Substitutions in a minibinder against a MarR family regulator

The target was a MarR family winged helix-turn-helix transcriptional regulator from Pseudomonadota.

Target sequence: MDWQRQLNVLLKPLGLTQPQFAILAVCGWLTRDCEQITQHSIANFTGMDRMHISQIVSRLERDGLIEKRIDPQDQRANLLSLSKEGLAQLRIAMPVVEAFDTAFFVKTASRD

Starting binder sequence: EPFLADESDPEARAFFRVKQKALRPEVRRLARRSPRLRRFLERHGFTEAFLGPDGDIASYADPPYLRVFFFLLGAEIQAARQ

In silico complex, binder last:
Amino acid sequence: MDWQRQLNVLLKPLGLTQPQFAILAVCGWLTRDCEQITQHSIANFTGMDRMHISQIVSRLERDGLIEKRIDPQDQRANLLSLSKEGLAQLRIAMPVVEAFDTAFFVKTASRD
Amino acid sequence: EPFLADESDPEARAFFRVKQKALRPEVRRLARRSPRLRRFLERHGFTEAFLGPDGDIASYADPPYLRVFFFLLGAEIQAARQ
């Protein structure tokens, strides 16, 4: 997919792929009020395959961008949150992705 | 707090109105053939904003949510084109 491939190239210097960026962004939104979330929350928000989300989350945890811990009230679930490093990477990546998306999807629109 | 600083920012709302307006024709065209894209719009409560006769997406949600939505919408448009 040309859009995803170009985003992967753009995000590579930041240590991210497009799916990793998408999950970081969703996590940032869902935890914006210091709430913790589950992978179920991400699946419901995005409609993405649960196994695919799990693989991405595991990579992000390994890279120190997402923190996981067992829900003390439901030991079958993990609570997810952004680490400080994850939040910092998201702050750097978001304007870059947004500018690219604007150019990719609206460049033919006559805006000025 | 990358999603939090701009909730009341009128410039951010104006930006997302421009982005919605630019993308609306393509989203409407693809949604005719893509149940997946229609469900994505429904999931986020934006069916009327994109498929109805009118609708202002910045009235449906605050800029931080809209930012995330448009990141996901880009991927859904590409999936629907295939």

All structures and effects described here were obtained by computation, not by experiment.

(1) It would seem that P2->V left predicted affinity for the target where it was. In the binder's N-terminal loop, proline had rested against target L87 and R91, whereas valine reached only R91. Elsewhere, contacts with target W3, P19 and F105 appeared, and binder Y65 left target W29. The starting design remained the current lead.

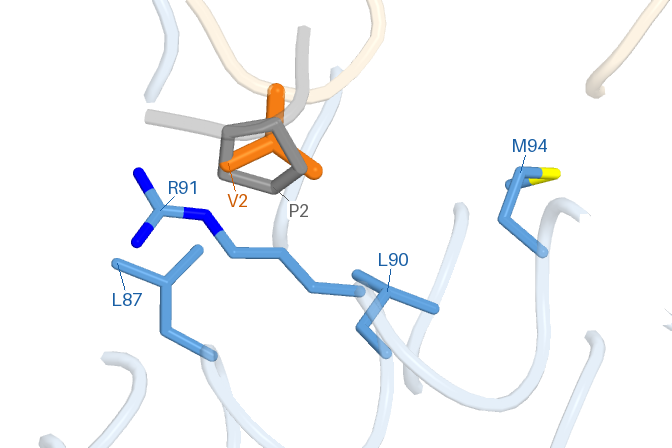
P2->V with target L87, L90, R91 and M94, showing the old side chain in gray, the new one in orange and target residues in blue. Each close-up shows one of several predicted models, with close polar atoms joined by dashes; some don't hold up in repeat predictions, and the text doesn't count them.

(2) Q82->R had no appreciable effect on modelled binding. Neither glutamine nor arginine at the binder's C-terminus made lasting contact with the target, so the added charge presumably had no partner. Binder V18 gained contacts with target F105 and A109, and binder L23 with target W3, but the substitution was not kept.

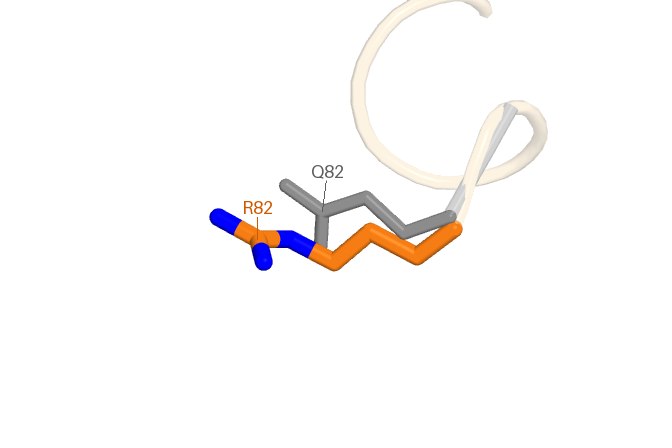
Q82->R, with the old binder laid onto the new pose and no target residue close enough to draw.

(3) The E1->V change was neutral for predicted binding. Glutamate at the binder's N-terminus had only grazed target R91, and valine found no stable partner. New contacts elsewhere, including a hydrogen bond from binder Q78 to target N8, brought no net benefit, and the current lead stood.

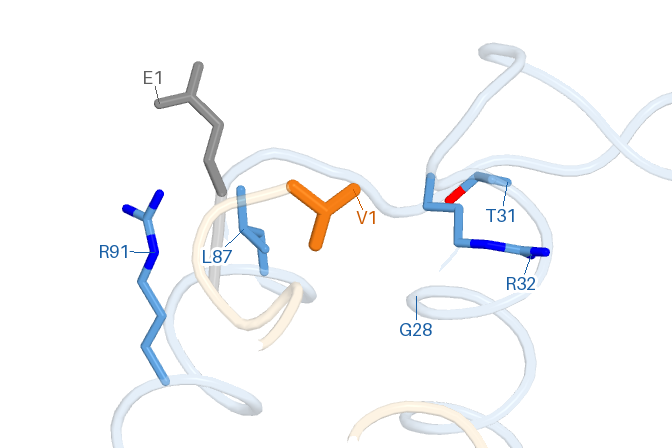
E1->V with target G28, T31, R32, L87 and R91.

(4) Q82->W probably made no difference to binding, according to the prediction. Like arginine, tryptophan stayed clear of the target, which suggested that this end of the binder was too remote for a larger side chain to help. The starting design was retained.

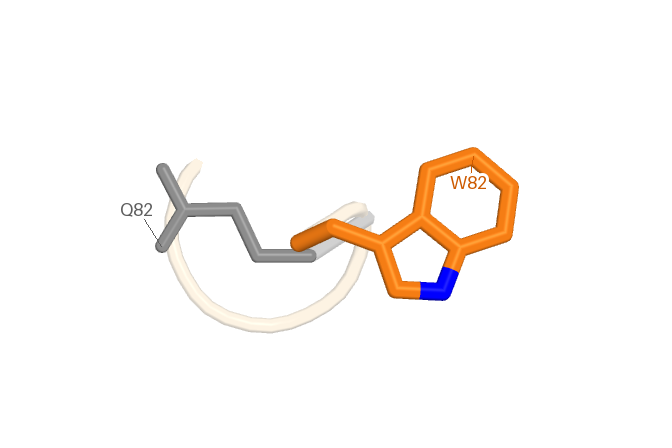
Q82->W, with the old binder superimposed on the new pose and no target residue within drawing range.

(5) With E1->Q, computed binding improved over the current lead. Glutamine brushed target R91 just as glutamate had, and binder V68 lost its contact with target W29. The substitution removed a negative charge, but the contacts did not explain the gain. This mutant became the current lead.

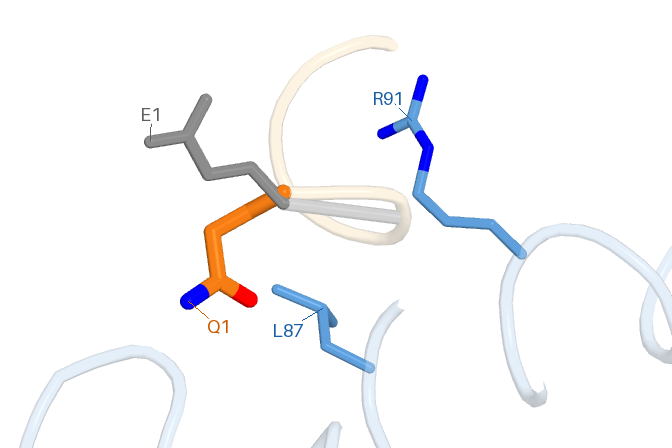
E1->Q with target L87 and R91.

(6) For the binder carrying R67->P and F71->Q, predicted association was disfavored relative to the current lead. Both positions lay in binder helix 4. R67 had lain against target M94 and formed a salt bridge with E98, which proline scarcely reached. F71 had filled a largely hydrophobic pocket of target W3, L7, Q18, F21, A22 and V97; glutamine kept W3 and F21 and hydrogen-bonded to target Q18 and D101. Proline's lost packing and tendency to disrupt helices were plausible causes, although the two substitutions were not separated. Neither was kept.

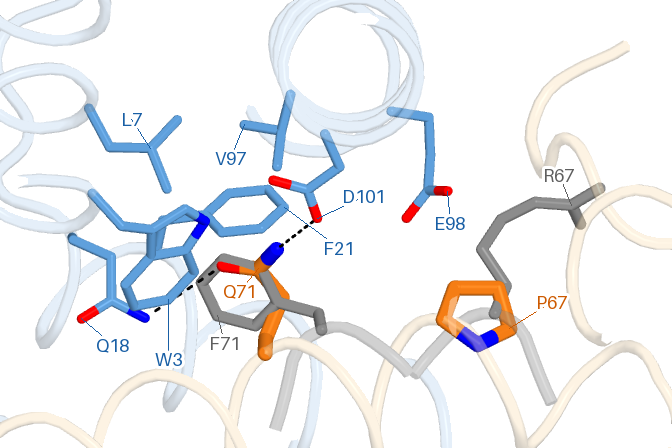
R67->P and F71->Q with target W3, L7, Q18, F21, V97, E98 and D101.

(7) A22->F with Q82->I appeared to leave predicted affinity lower. In binder helix 1, alanine had contacted target V106, whereas phenylalanine met T108. At the C-terminus, isoleucine lost a faint contact with target M1. The binder shifted, and its A75 and Q78 left target W3. Added bulk at position 22 may have caused the movement, but this was not tested alone. The mutant was discarded.

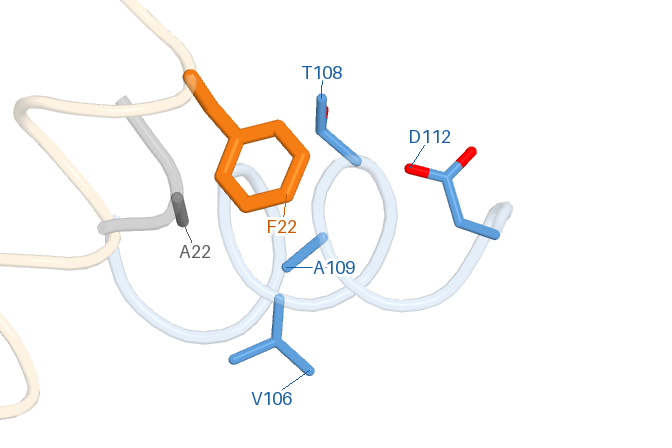
A22->F with target V106, T108, A109 and D112.

(8) F3->Y with R67->A was computed to be unfavorable for binding. Binder F3 had nestled among target G28, W29, L90 and M94, of which tyrosine kept only M94. Alanine at 67 gave up both the packing and the salt bridge with target E98. The binder moved, and its F71 lost target W3, L7 and Q18. Either substitution could have been responsible, and neither was carried forward.

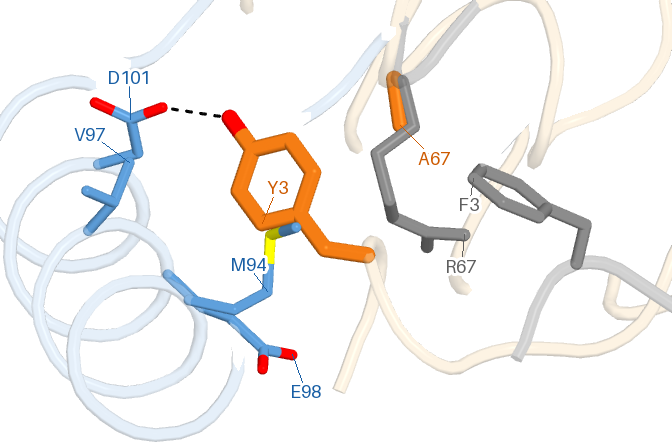
F3->Y and R67->A with target M94, V97, E98 and D101, the old binder laid onto the new pose.

(9) The L23->H change was predicted to be neutral for binding. Both side chains lay against target F105 from binder helix 1, so the imidazole ring apparently served as well as leucine. Binder K19 gained a hydrogen bond to target T102, and binder A22 reached target F105, but the current lead was unchanged.

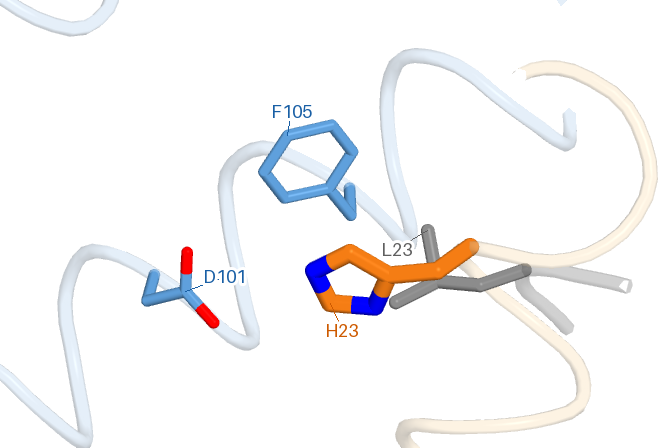
L23->H with target D101 and F105.

(10) F15->R probably improved binding, as modelled. Phenylalanine in binder helix 1 had covered target E98 and T102, while arginine only skimmed E98, so direct contacts did not account for the gain. A positive charge may have suited the acidic surface around target E98 and D101 better than an aromatic ring. R15 joined Q1 in the current lead.

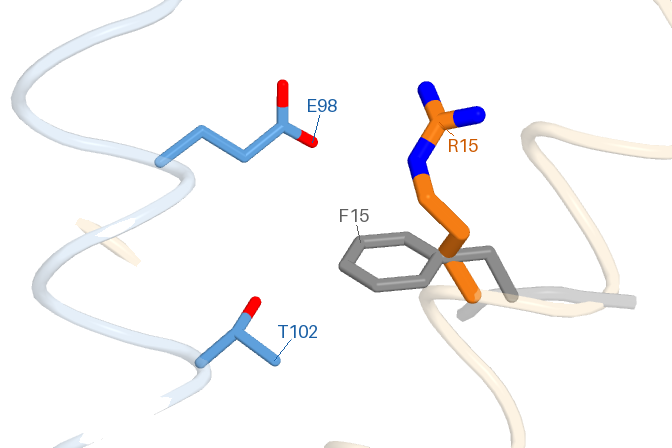
F15->R with target E98 and T102.

(11) With R67->F and F71->Q, predicted binding improved over the current lead. Position 67 traded its salt bridge with target E98 for hydrophobic packing against F21, M94 and V97, while binder K19 formed its own bridge to E98. Glutamine at 71 gave up target L7, A22 and V97, but lay against W3 and F21 and hydrogen-bonded to Q18 and D101. Because those bonds had also formed in mutant 6, the contrast pointed to the residue at 67, although position 15 differed too. Both substitutions were carried forward.

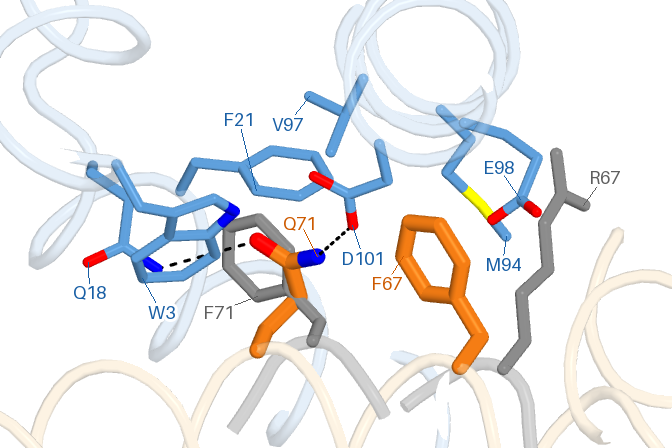
R67->F and F71->Q with target W3, Q18, F21, M94, V97, E98 and D101.

(12) For the binder carrying Q71->M, modelled association was disfavored relative to the current lead. Methionine touched more of the pocket, adding target L7, A22 and V97, but lost the hydrogen bonds to Q18 and D101. Satisfying these polar groups therefore seemed to matter more than extending the hydrophobic contact. Q71 was retained.

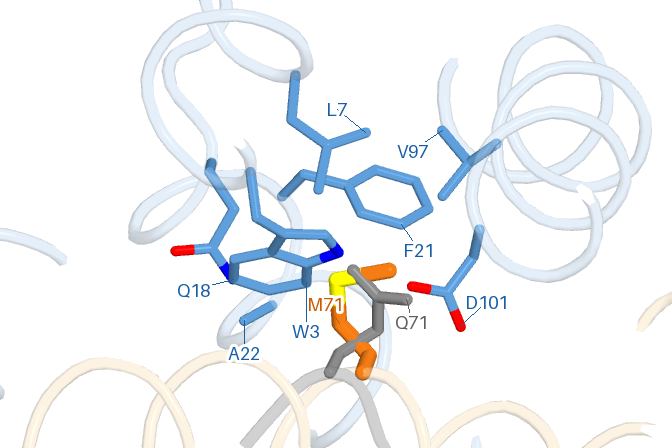
Q71->M with target W3, L7, Q18, F21, A22, V97 and D101.

(13) It would seem that P2->D left computed affinity lower. In the current lead, proline had lain across target L87, R91 and M94, whereas aspartate made only glancing contact with R91 and no salt bridge. Binder F3 also lost target W29, which binder L4 picked up. Given the earlier tolerance of valine, this position appeared to prefer a nonpolar side chain. Proline was kept.

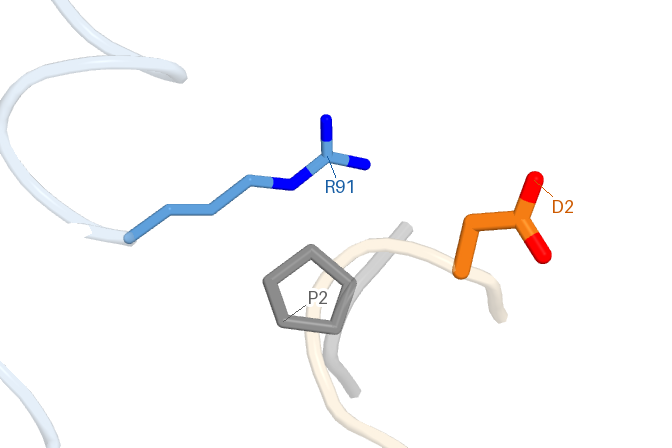
P2->D with target R91, the old binder laid onto the new pose.

(14) F3->V, R15->H and F67->W together were predicted to be strongly unfavorable. Valine withdrew from target A25, G28, W29 and M94 and met L87 and L90 instead. Histidine kept target T102 but lost the salt bridge that R15 made with E98 in the current lead. Tryptophan gained target A25 and a hydrogen bond to E98 but lost V97. This mutant alone could not apportion the damage, and it was discarded.

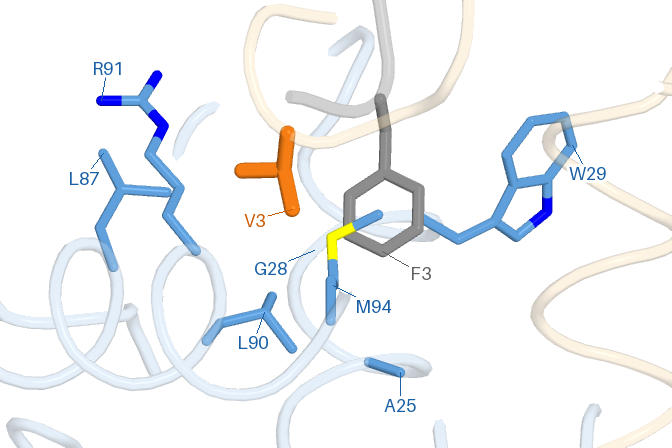
F3->V with target A25, G28, W29, L87, L90, R91 and M94.

(15) The F67->W change alone severely hurt predicted binding. Tryptophan again lost target V97 while reaching A25 and hydrogen-bonding to E98. As in mutant 14, binder P2 left target L87 and M94, and binder V18 left target V106, suggesting that the larger ring pushed neighboring parts of the interface apart. This substitution was thus sufficient for a large loss, leaving the costs of F3->V and R15->H unresolved. F67 was retained.

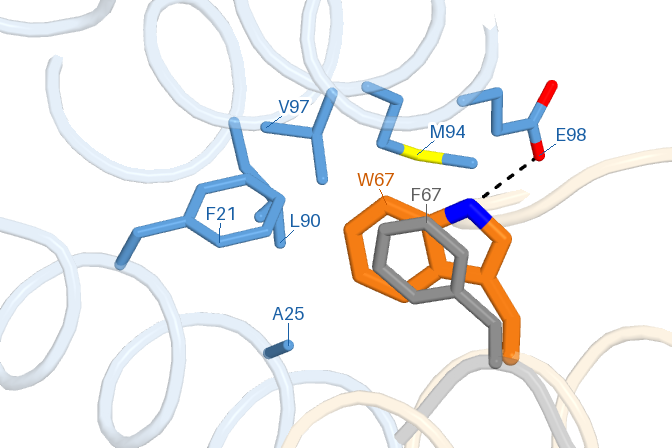
F67->W with target F21, A25, L90, M94, V97 and E98.

(16) A5->F, P64->G and A75->I together probably improved binding, according to the prediction. In the N-terminal loop, phenylalanine reached target M94 and E98, where alanine had made no lasting contact. In helix 4, glycine gave up most of proline's contact with target W29, and isoleucine settled against target Q18 and P19, whereas alanine had merely brushed W3 and Q4. The loop's other contacts also changed: binder Q1 made a backbone hydrogen bond to target D33, binder F3 and L4 reached target R32 and L90, respectively, and binder P2 and F3 left target M94. Added hydrophobic packing was a plausible cause, though no single substitution could be credited. All three were kept.

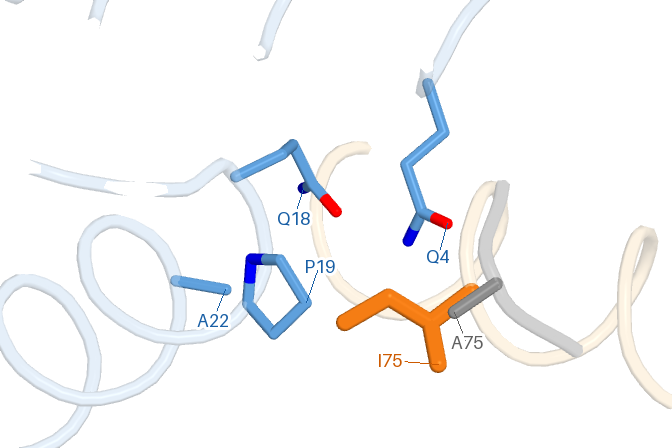
A75->I with target Q4, Q18, P19 and A22.

(17) With V18->Y, computed binding held steady against the current lead. Valine in binder helix 1 had contacted target F105 and V106, and tyrosine engaged neither consistently, which suggested that these contacts contributed little. The substitution was not adopted.

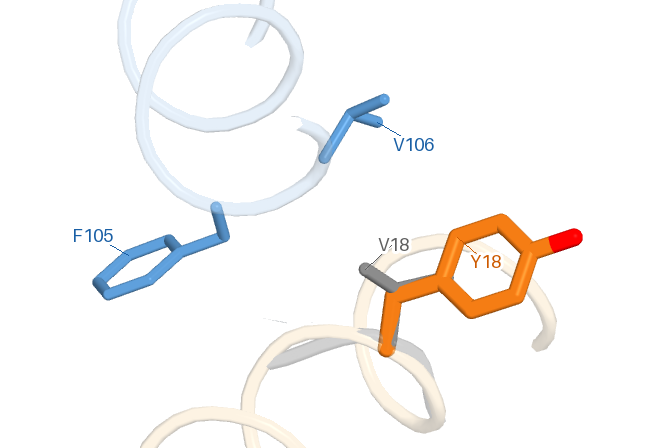
V18->Y with target F105 and V106.

(18) For the binder carrying A22->Y and Q71->Y, predicted association was disfavored relative to the current lead. Alanine at 22 had fitted against target F105, T108 and A109, whereas tyrosine met V106 and A109. Tyrosine at 71 packed widely in the pocket and hydrogen-bonded to the backbone of target Q18, but lost the bond to D101. Binder Q1 also lost its bond to target D33. The result was consistent with mutants 7 and 12, though it isolated neither position, and both substitutions were rejected.

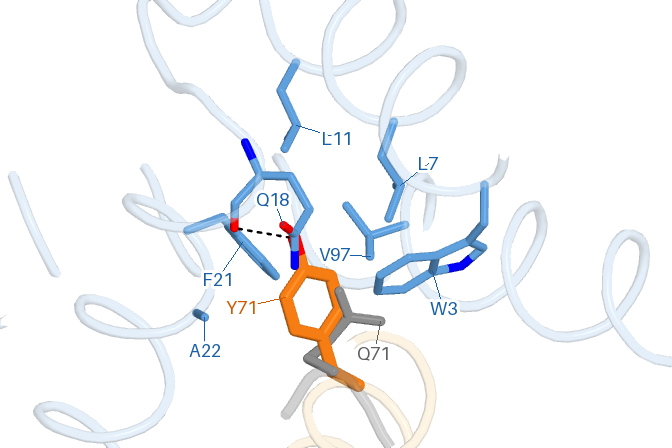
Q71->Y with target W3, L7, L11, Q18, F21, A22 and V97.

Mutant 16 was the best design overall. It carried E1->Q, A5->F, F15->R, P64->G, R67->F, F71->Q and A75->I, was predicted to bind far better than the starting design, and had a confidently modelled interface.

Final binder sequence: QPFLFDESDPEARARFRVKQKALRPEVRRLARRSPRLRRFLERHGFTEAFLGPDGDIASYADPGYLFVFFQLLGIEIQAARQ

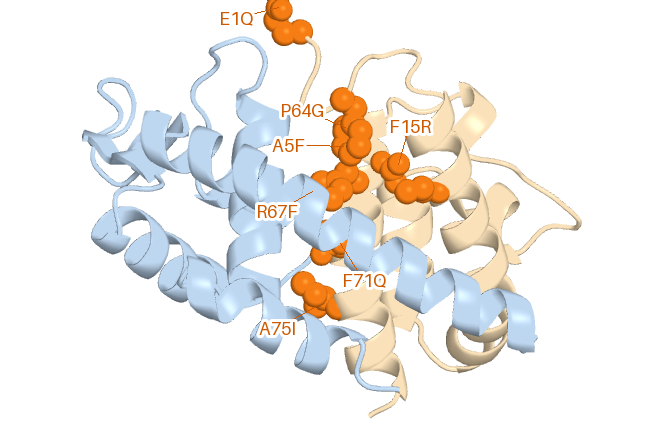
The final complex, with the target in pale blue, the binder in pale orange and the side chains that differ from the start as orange spheres.

The predictions favored a binder whose helix 4 presented a hydrophobic face with a polar residue set within it. Binder F67 lay against target F21, M94 and V97, binder Y65, V68 and L72 covered the patch around target V26, W29 and F45, and binder I75 met target Q18 and P19. At position 71, a glutamine that hydrogen-bonded to both target Q18 and D101 was preferred to a methionine that packed more widely.

Around this core, the favored design placed nonpolar loop residues F3, L4 and F5 against the target surface spanning W29, L90 and M94, with glutamine preferred to glutamate at position 1. In helix 1, positively charged R15 and K19 faced the acidic patch at target E98 and D101, and a small A22 sat beside target F105. Binder R43 and H44 hydrogen-bonded to the target backbone at N44 and F45, but were never varied.

The predictions argued most strongly against tryptophan at binder position 67, and also against aspartate at 2 and methionine at 71. Proline or alanine at 67, tyrosine or valine at 3, histidine at 15, aromatic residues at 22 and tyrosine at 71 appeared only in unfavorable combinations, so their individual costs were less certain. The single substitutions tried at 18, 23 and 82 made little predicted difference.